The target is single-stranded DNA-binding protein from Hymenobacter.

Target sequence: MHQLILTGFLGKDAQVRDAQGAKAIGFSVAVNETFKKAGEKVEQTTWYDCTIWRKEGQTGIAEYLKEGQQVMIQGRPKPGGYKNAQGEFVPTIEVRVTSIELLGRKAGTKAETEKAGAFTEDDDNDLPF

Starting nanobody (VHH), numbered sequentially along the chain: DVQLVESGGGLVQPGGSLRLSCAASGRTLSDYDTGWFRQAPGKAREFVVAIKKDGGTEDAVSLEGRFTISRDNAKNTVYLQINSLRPEDTAVYYCASAEQDFPNWGVFERGAQYWGQGTLVTVSS

Here is the predicted structure of the unmutated complex.
Amino acid sequence: MHQLILTGFLGKDAQVRDAQGAKAIGFSVAVNETFKKAGEKVEQTTWYDCTIWRKEGQTGIAEYLKEGQQVMIQGRPKPGGYKNAQGEFVPTIEVRVTSIELLGRKAGTKAETEKAGAFTEDDDNDLPF
Amino acid sequence: DVQLVESGGGLVQPGGSLRLSCAASGRTLSDYDTGWFRQAPGKAREFVVAIKKDGGTEDAVSLEGRFTISRDNAKNTVYLQINSLRPEDTAVYYCASAEQDFPNWGVFERGAQYWGQGTLVTVSS
Repeated sequence: MHQLILTGFLGKDAQVRDAQGAKAIGFSVAVNETFKKAGEKVEQTTWYDCTIWRKEGQTGIAEYLKEGQQVMIQGRPKPGGYKNAQGEFVPTIEVRVTSIELLGRKAGTKAETEKAGAFTEDDDNDLPF
Repeated sequence: DVQLVESGGGLVQPGGSLRLSCAASGRTLSDYDTGWFRQAPGKAREFVVAIKKDGGTEDAVSLEGRFTISRDNAKNTVYLQINSLRPEDTAVYYCASAEQDFPNWGVFERGAQYWGQGTLVTVSS
């Protein structure tokens, strides 16, 4: 088993793309950590490049994946990277999402509560059929 | 070593059509993934449509199929056909290319090596 679990915040709105019939929801999640070093408060952010693969008509969660939305993600991590315009290697952490849950919502309307629960997702888990 | 120049922007009426061009010099665009992005005034830049090295295309679902990409290898040019133009399509349109594969077009946007200067499309009556 190769599984990552994190909570964090979207850096910008998720994007839904059509990849020759398959739908992909792409977004980045920031995980912030605060600790002290030599008496000074230090903040560190780790970014995860997440992708949710969905079938036609099953991308409804994306309208809730807006900048600043807190989520809990489970998925398969994969190291990656690219060479930026300055020629520097930028390491990345890619995540193929198998489960996503919206967080940070107060107890509110039933629609908000149901949306949070309704987006816990199994149809892209790591186990083959 | 790729230089990209967009052209074809202008003022159009709602419901009209427009074709933008992204002409490349240096290396052949068929060796690169090429994407179109746009930035409306006061908004973040967003992915529109892309064509991969192998000729496969991917588009933003929110644009409802109104944006079509093609590549002419003989002219080393990528085209963006925009149909059924709406006022919200008003933006500067950029083309970008990268030789590397990326997991999604947001990461492509961060890592693409070559960008054009942009061409303005204005949709108003």

All structures and binding outcomes here are computational estimates, and none has been measured.

The binder with F102M/P103R is predicted to roughly match the starting design, which remains the incumbent. In CDR3, Phe102 rests against the target's Tyr82, whereas methionine finds no lasting contact. Arg103 preserves the backbone hydrogen bond to target Arg17 and forms a salt bridge with target Glu94, but also approaches the positive charge of target Lys78. The gains and losses may simply cancel.

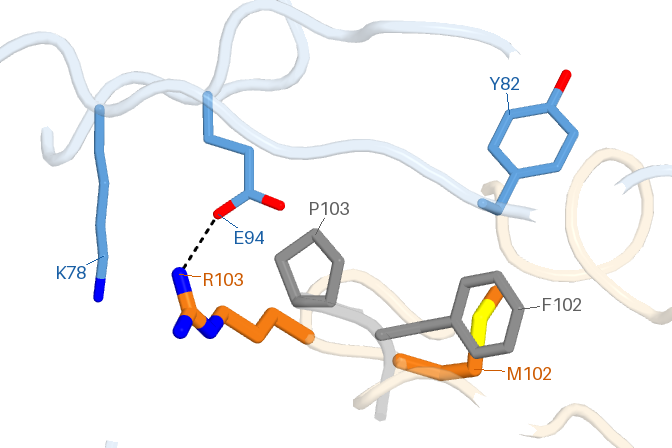
F102M/P103R near target Lys78, Tyr82 and Glu94, with old side chains in gray, new ones in orange and target residues in blue. Here and below, any dashes link polar atoms that lie close in one sampled model; the description keeps to bonds found in a majority of the models.

For G111L, the computation gives much weaker binding. Gly111 in CDR3 only grazes the target's Tyr82 and Lys83, and leucine adds real packing against Tyr82, so the contacts do not explain the loss. Perhaps the loop needs the small size or backbone freedom of glycine here.

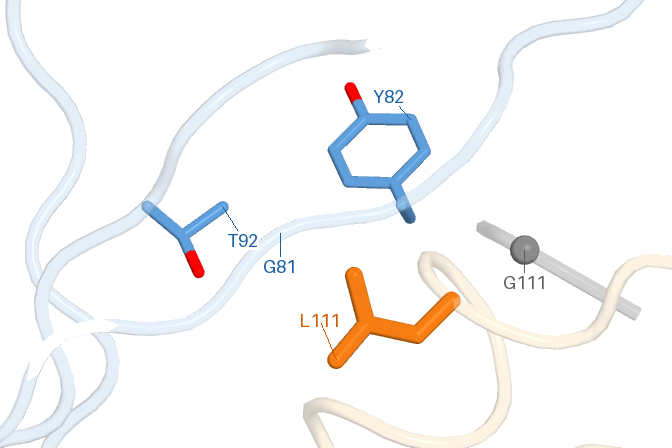
G111L beside target Gly81, Tyr82 and Thr92.

With W105F in the binder, the predicted verdict is worse binding. Trp105 in CDR3 lightly brushes the target's Gln15 and Arg17, while phenylalanine settles against Arg17. Elsewhere, binder Arg110 gains contact with target Tyr82, and binder Gln100 loses its hydrogen bond to the backbone of target Lys83. No clear cause emerges from this exchange.

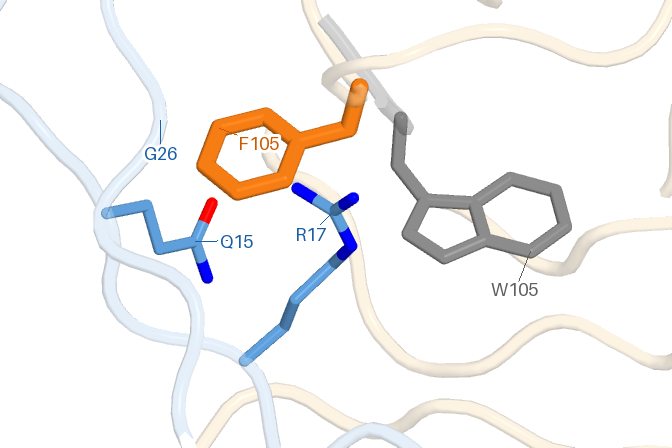
W105F with target Gln15, Arg17 and Gly26.

The N104I variant is expected to bind less tightly than the incumbent. Asn104 in CDR3 lies in loose contact with the target's Arg17, Gly26, Cys50 and Thr51. Isoleucine retains only a faint touch on Arg17, and the binder shifts. Its Gln100 lets go of target Tyr82 and Lys83, and its Pro103 loses the backbone hydrogen bond to Arg17. A branched, nonpolar side chain seems to fit poorly where the small amide sits.

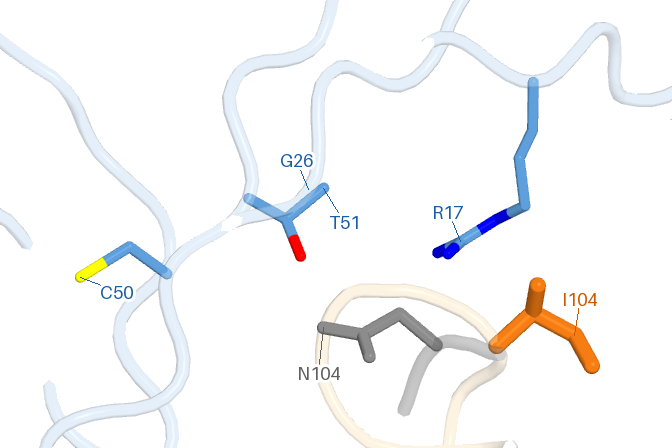
N104I among target Arg17, Gly26, Cys50 and Thr51.

Predicted binding after V107A is stronger, and this variant becomes the incumbent. Val107 in CDR3 leans on the target's Asp49 and Tyr82, and alanine keeps only Asp49. Although the Gln100 bond to target Lys83 also goes, binder Pro103 gains a backbone hydrogen bond to target Thr51, binder Asn104 meets target Gly26, and binder Glu58 lies more closely along target Arg17. Removing two methyl groups probably lets the loop settle nearer the target's strands.

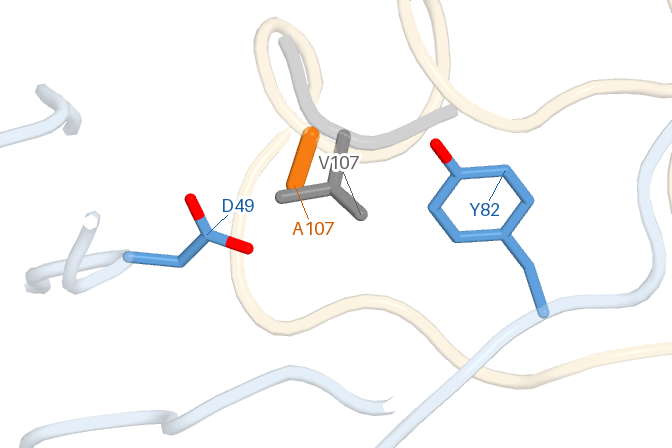
V107A next to target Asp49 and Tyr82.

Owing to A107V/E109D, the modelled complex weakens, so Ala107 and Glu109 stay. The restored valine regains target Tyr82, while the bond from binder Pro103 to target Thr51 disappears again. Aspartate at CDR3 position 109, though shorter than glutamate, still makes the salt bridge to target Lys12. Undoing V107A could account for the decline, but a contribution from E109D cannot be excluded.

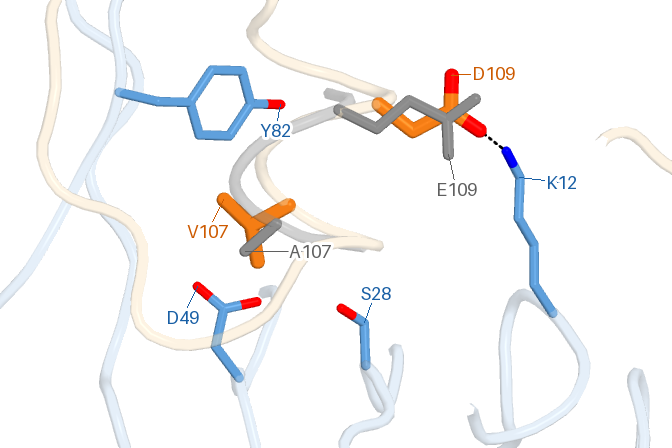
A107V/E109D with target Lys12, Ser28, Asp49 and Tyr82.

The binder with W105P is predicted to underperform the incumbent by a wide margin. Tryptophan by now lies against the target's Arg17, as does the proline that replaces it, and framework Phe47 gains contact with the same arginine. These contacts offer no explanation. Proline restricts the backbone, which may be awkward in this version of the loop, where glycine follows at 106.

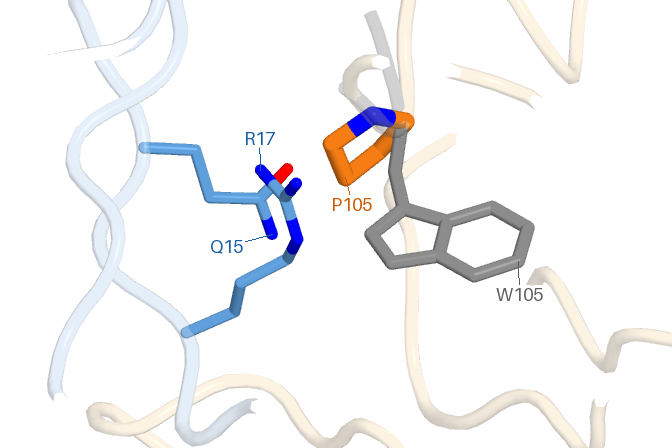
W105P beside target Gln15 and Arg17.

Computed binding for R110L is far weaker. Arg110 in CDR3 forms a salt bridge with the target's Asp49, and leucine can offer that carboxylate neither a charge nor a hydrogen bond. The variant cannot be placed reliably on the target at all, which suggests that this charge pair anchors the loop.

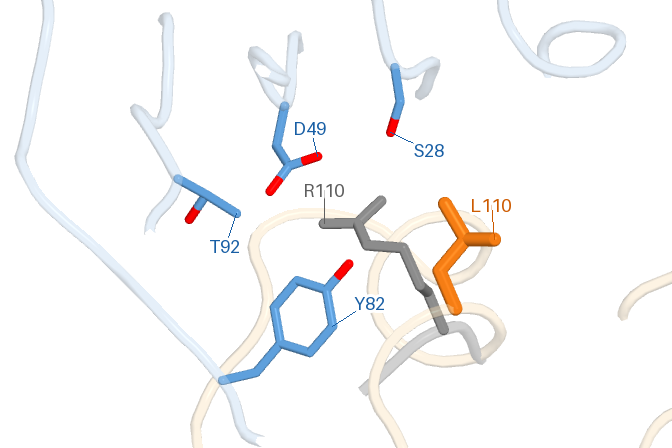
R110L with target Ser28, Asp49, Tyr82 and Thr92.

The predicted verdict on N104E is that binding is greatly worsened. In the incumbent, Asn104 sits against the target's Gly26 and hydrogen-bonds to the backbone of Cys50. Glutamate reaches target Gly26, Phe27 and Ser28, bonding to the last, but gives up Cys50 and brings a negative charge close to target Asp49. Polarity alone seems insufficient, since a carboxylate cannot donate hydrogen bonds as the amide can, and it probably repels the aspartate.

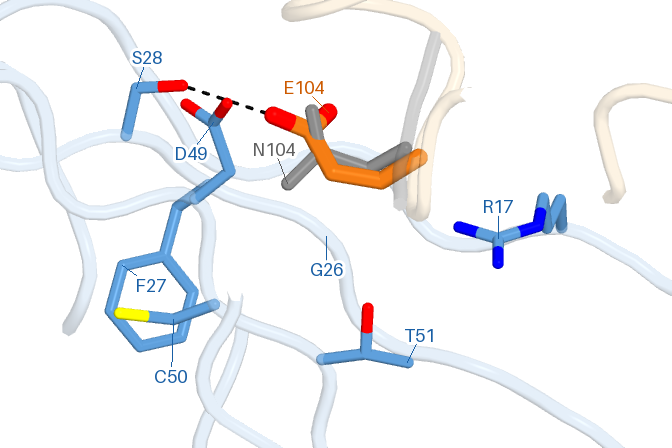
N104E among target Arg17, Gly26, Phe27, Ser28, Asp49, Cys50 and Thr51.

The F102L/G111Y variant is expected to bind much less tightly than the incumbent. Leu102, like methionine earlier, fails to hold the phenylalanine's contact with target Tyr82. Tyr111 looks productive, touching target Asp49, Tyr82 and Thr92 and hydrogen-bonding to Asp49 and Thr92. Either mutation could be responsible, but this is the second large residue at 111 to add contacts in a variant that fares badly.

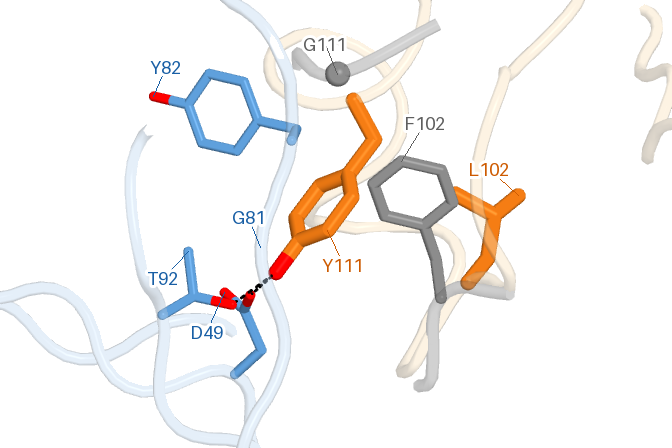
F102L/G111Y near target Asp49, Gly81, Tyr82 and Thr92.

After G106L, predicted binding is stronger, and the new incumbent carries Leu106 along with Ala107. Gly106 in CDR3 has no consistent contact with the target, whereas leucine lies against the target's Gln15. It likely fills unused space, covering the nonpolar part of the glutamine side chain. Unlike Gly111, this glycine appears to have room to grow.

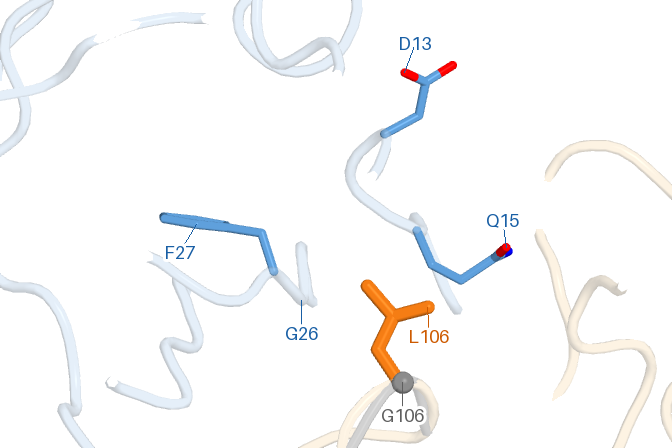
G106L with target Asp13, Gln15, Gly26 and Phe27.

With E58L/P103R, the modelled complex weakens sharply, and no dependable binding arrangement is found. Glu58 in CDR2 normally contacts the target's Arg17 and Ala19 and makes a salt bridge with the arginine, which leucine cannot do. Pro103 contacts target Asp49 and Glu94 while its backbone bonds to Arg17 and Thr51. Since Arg103 was tolerated alongside F102M, suspicion falls on the lost glutamate, though that comparison comes from an earlier loop.

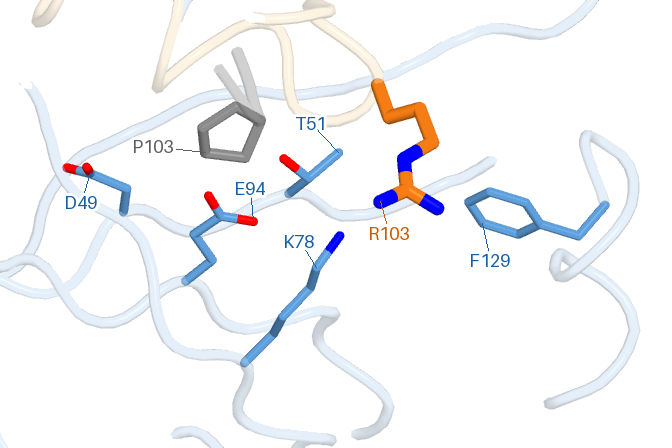
P103R, with the variant laid onto the earlier design's pose, near target Asp49, Thr51, Lys78, Glu94 and Phe129.

The binder with N104I, now on the Leu106 and Ala107 background, is predicted to fall far short of the incumbent. Isoleucine loses the asparagine's hold on target Gly26 and Cys50 and merely skims Arg17. The binder shifts again, with its Trp105 moving onto target Gly26 and Phe27. Both the Glu58 salt bridge and the Pro103 backbone bond to target Arg17 break, so Asn104 seems to help position much more than itself.

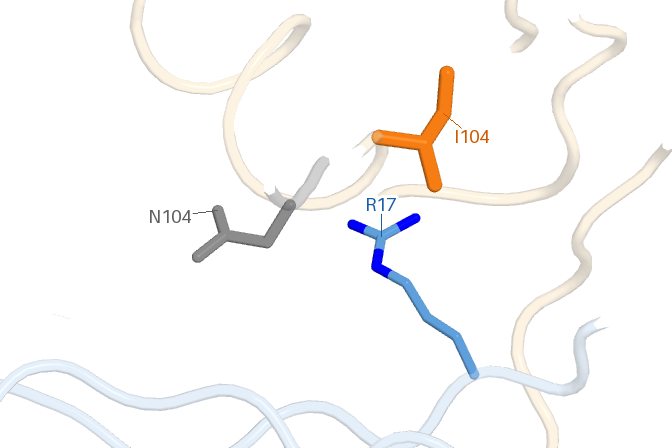
N104I near target Arg17, with the old binder laid onto the new pose.

For D101R/L106K, the computation again gives much weaker binding, with no trustworthy placement of the binder. Asp101 in CDR3 only just reaches the target's Glu94, so arginine might seem a reasonable partner for that acid. Lysine, however, puts a charge where Leu106 covers target Gln15, on a surface that also carries Lys12 and Arg17. Added positive charge may be unwelcome, but the two effects cannot be separated.

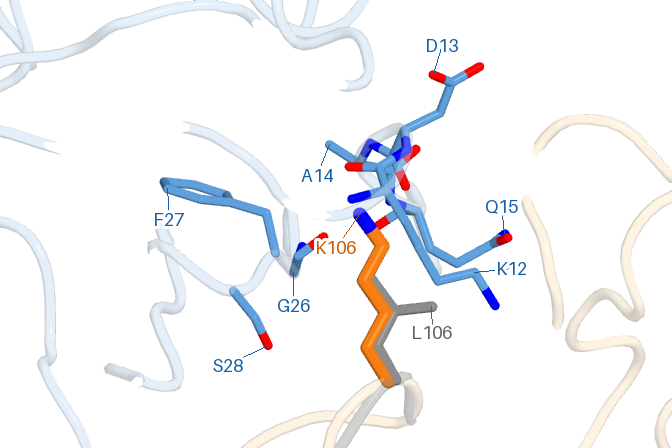
L106K, with the variant laid onto the earlier design's pose, among target Lys12, Asp13, Ala14, Gln15, Gly26, Phe27 and Ser28.

With N104L in the binder, the predicted verdict is much worse binding. Leucine is close to asparagine in shape, yet it too loses target Gly26 and Cys50 and scarcely reaches Arg17. Binder Trp105 takes over Gly26 and Phe27, and binder Pro103 loses its bond to target Arg17. Taken with the isoleucine and glutamate variants, this points to the neutral, hydrogen-bonding amide as what the site needs.

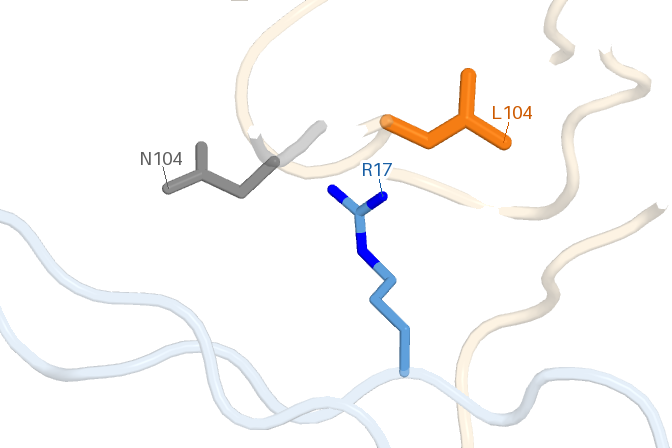
N104L near target Arg17, with the old binder laid onto the new pose.

The E58T/D59Q variant is expected to bind far less tightly than the incumbent. In CDR2, Gln59 keeps the backbone pairing with the target's Asp18 and removes the like-charge encounter that Asp59 has with it. Thr58 still touches target Arg17 and bonds to the Asp18 backbone, but the salt bridge is gone. That loss plausibly outweighs any relief at 59, although the change at 59 is not tested alone.

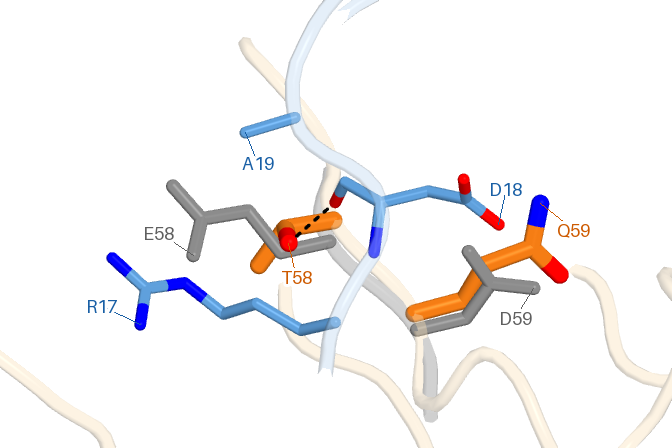
E58T/D59Q beside target Arg17, Asp18 and Ala19.

Predicted binding after E58W is far weaker. Tryptophan makes no stable contact in place of the glutamate's grip on target Arg17 and Ala19. Binder Asp59 also loses its backbone pairing with target Asp18, and framework Val61 parts from target Lys23. This single mutation gives the clearest evidence for keeping Glu58, and all three replacements tried there remove the charge that pairs with Arg17.

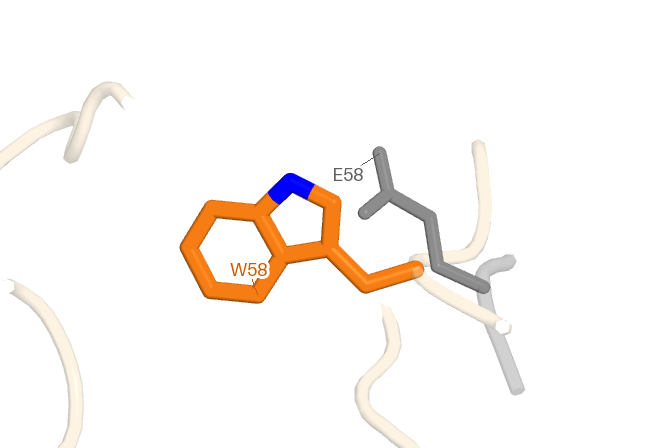
E58W, with the old binder laid onto the new pose and no target residue close enough to be drawn.

Owing to W105P/L106I, the modelled complex strengthens, and this variant becomes the incumbent. Pro105 keeps the contact with target Arg17, while Ile106 trades the leucine's packing on Gln15 for light touches across target Asp13, Gln15, Gly26, Phe27 and Ser28. Binder Asn104 gains a hydrogen bond to the backbone of target Phe27, binder Gln100 gains one to that of Gly81, and framework Phe47 meets Arg17. W105P fared very badly beside Gly106, so its effect may depend on its neighbor. Proline and the branched isoleucine might together shape the loop to fit, but neither can be credited alone.

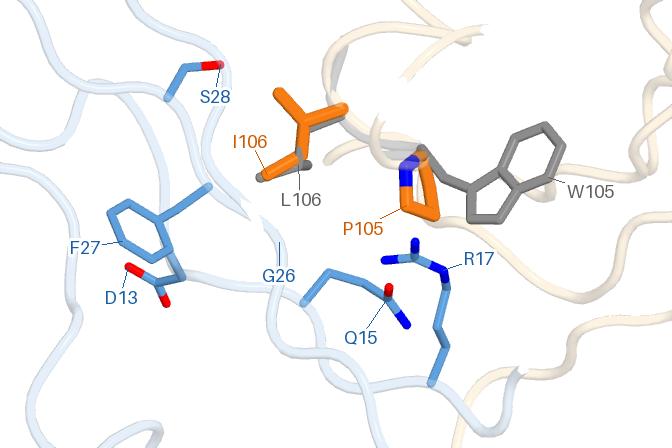
W105P/L106I with target Asp13, Gln15, Arg17, Gly26, Phe27 and Ser28.

This last incumbent is the best design overall. It differs from the start by W105P/G106I/V107A and is predicted to bind far better, with a confidently modelled interface.

Final sequence: DVQLVESGGGLVQPGGSLRLSCAASGRTLSDYDTGWFRQAPGKAREFVVAIKKDGGTEDAVSLEGRFTISRDNAKNTVYLQINSLRPEDTAVYYCASAEQDFPNPIAFERGAQYWGQGTLVTVSS

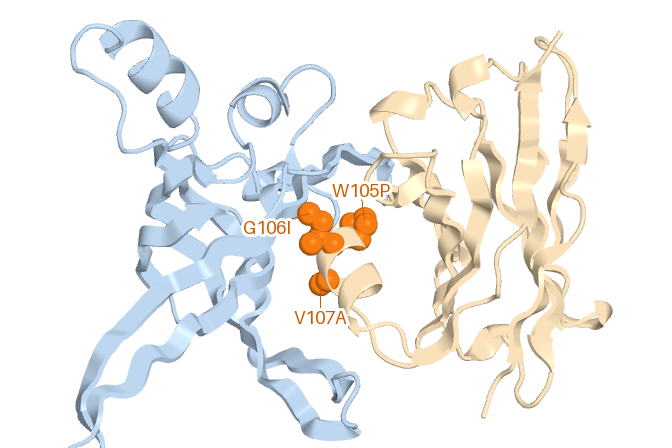
The final complex, with the target in pale blue, the binder in pale orange and side chains that differ from the start as orange spheres.

The predictions favor a binder with two charged anchors, Glu58 against the target's Arg17 and Arg110 against the target's Asp49. Between them they favor Asn104, whose small, neutral side chain sits on target Gly26 and bonds to the backbones of Phe27 and Cys50. Supporting contacts come from the backbones of binder Asp59 and Val61, paired with target Asp18 and Val16, and from that of binder Pro103, bonded to target Arg17 and Thr51. Binder Phe47 covers target Gln15 and Arg17, and binder Phe102 covers Tyr82.

The predicted gains all lie at binder positions 105 to 107: a small alanine at 107 over target Asp49, an aliphatic side chain at 106 near target Gln15, and proline at 105, favored so far only with Ile106. The predictions argue against neutralizing either anchor, placing a hydrophobic or acidic residue at 104, or enlarging Gly111, even when the replacement appears to make more contacts.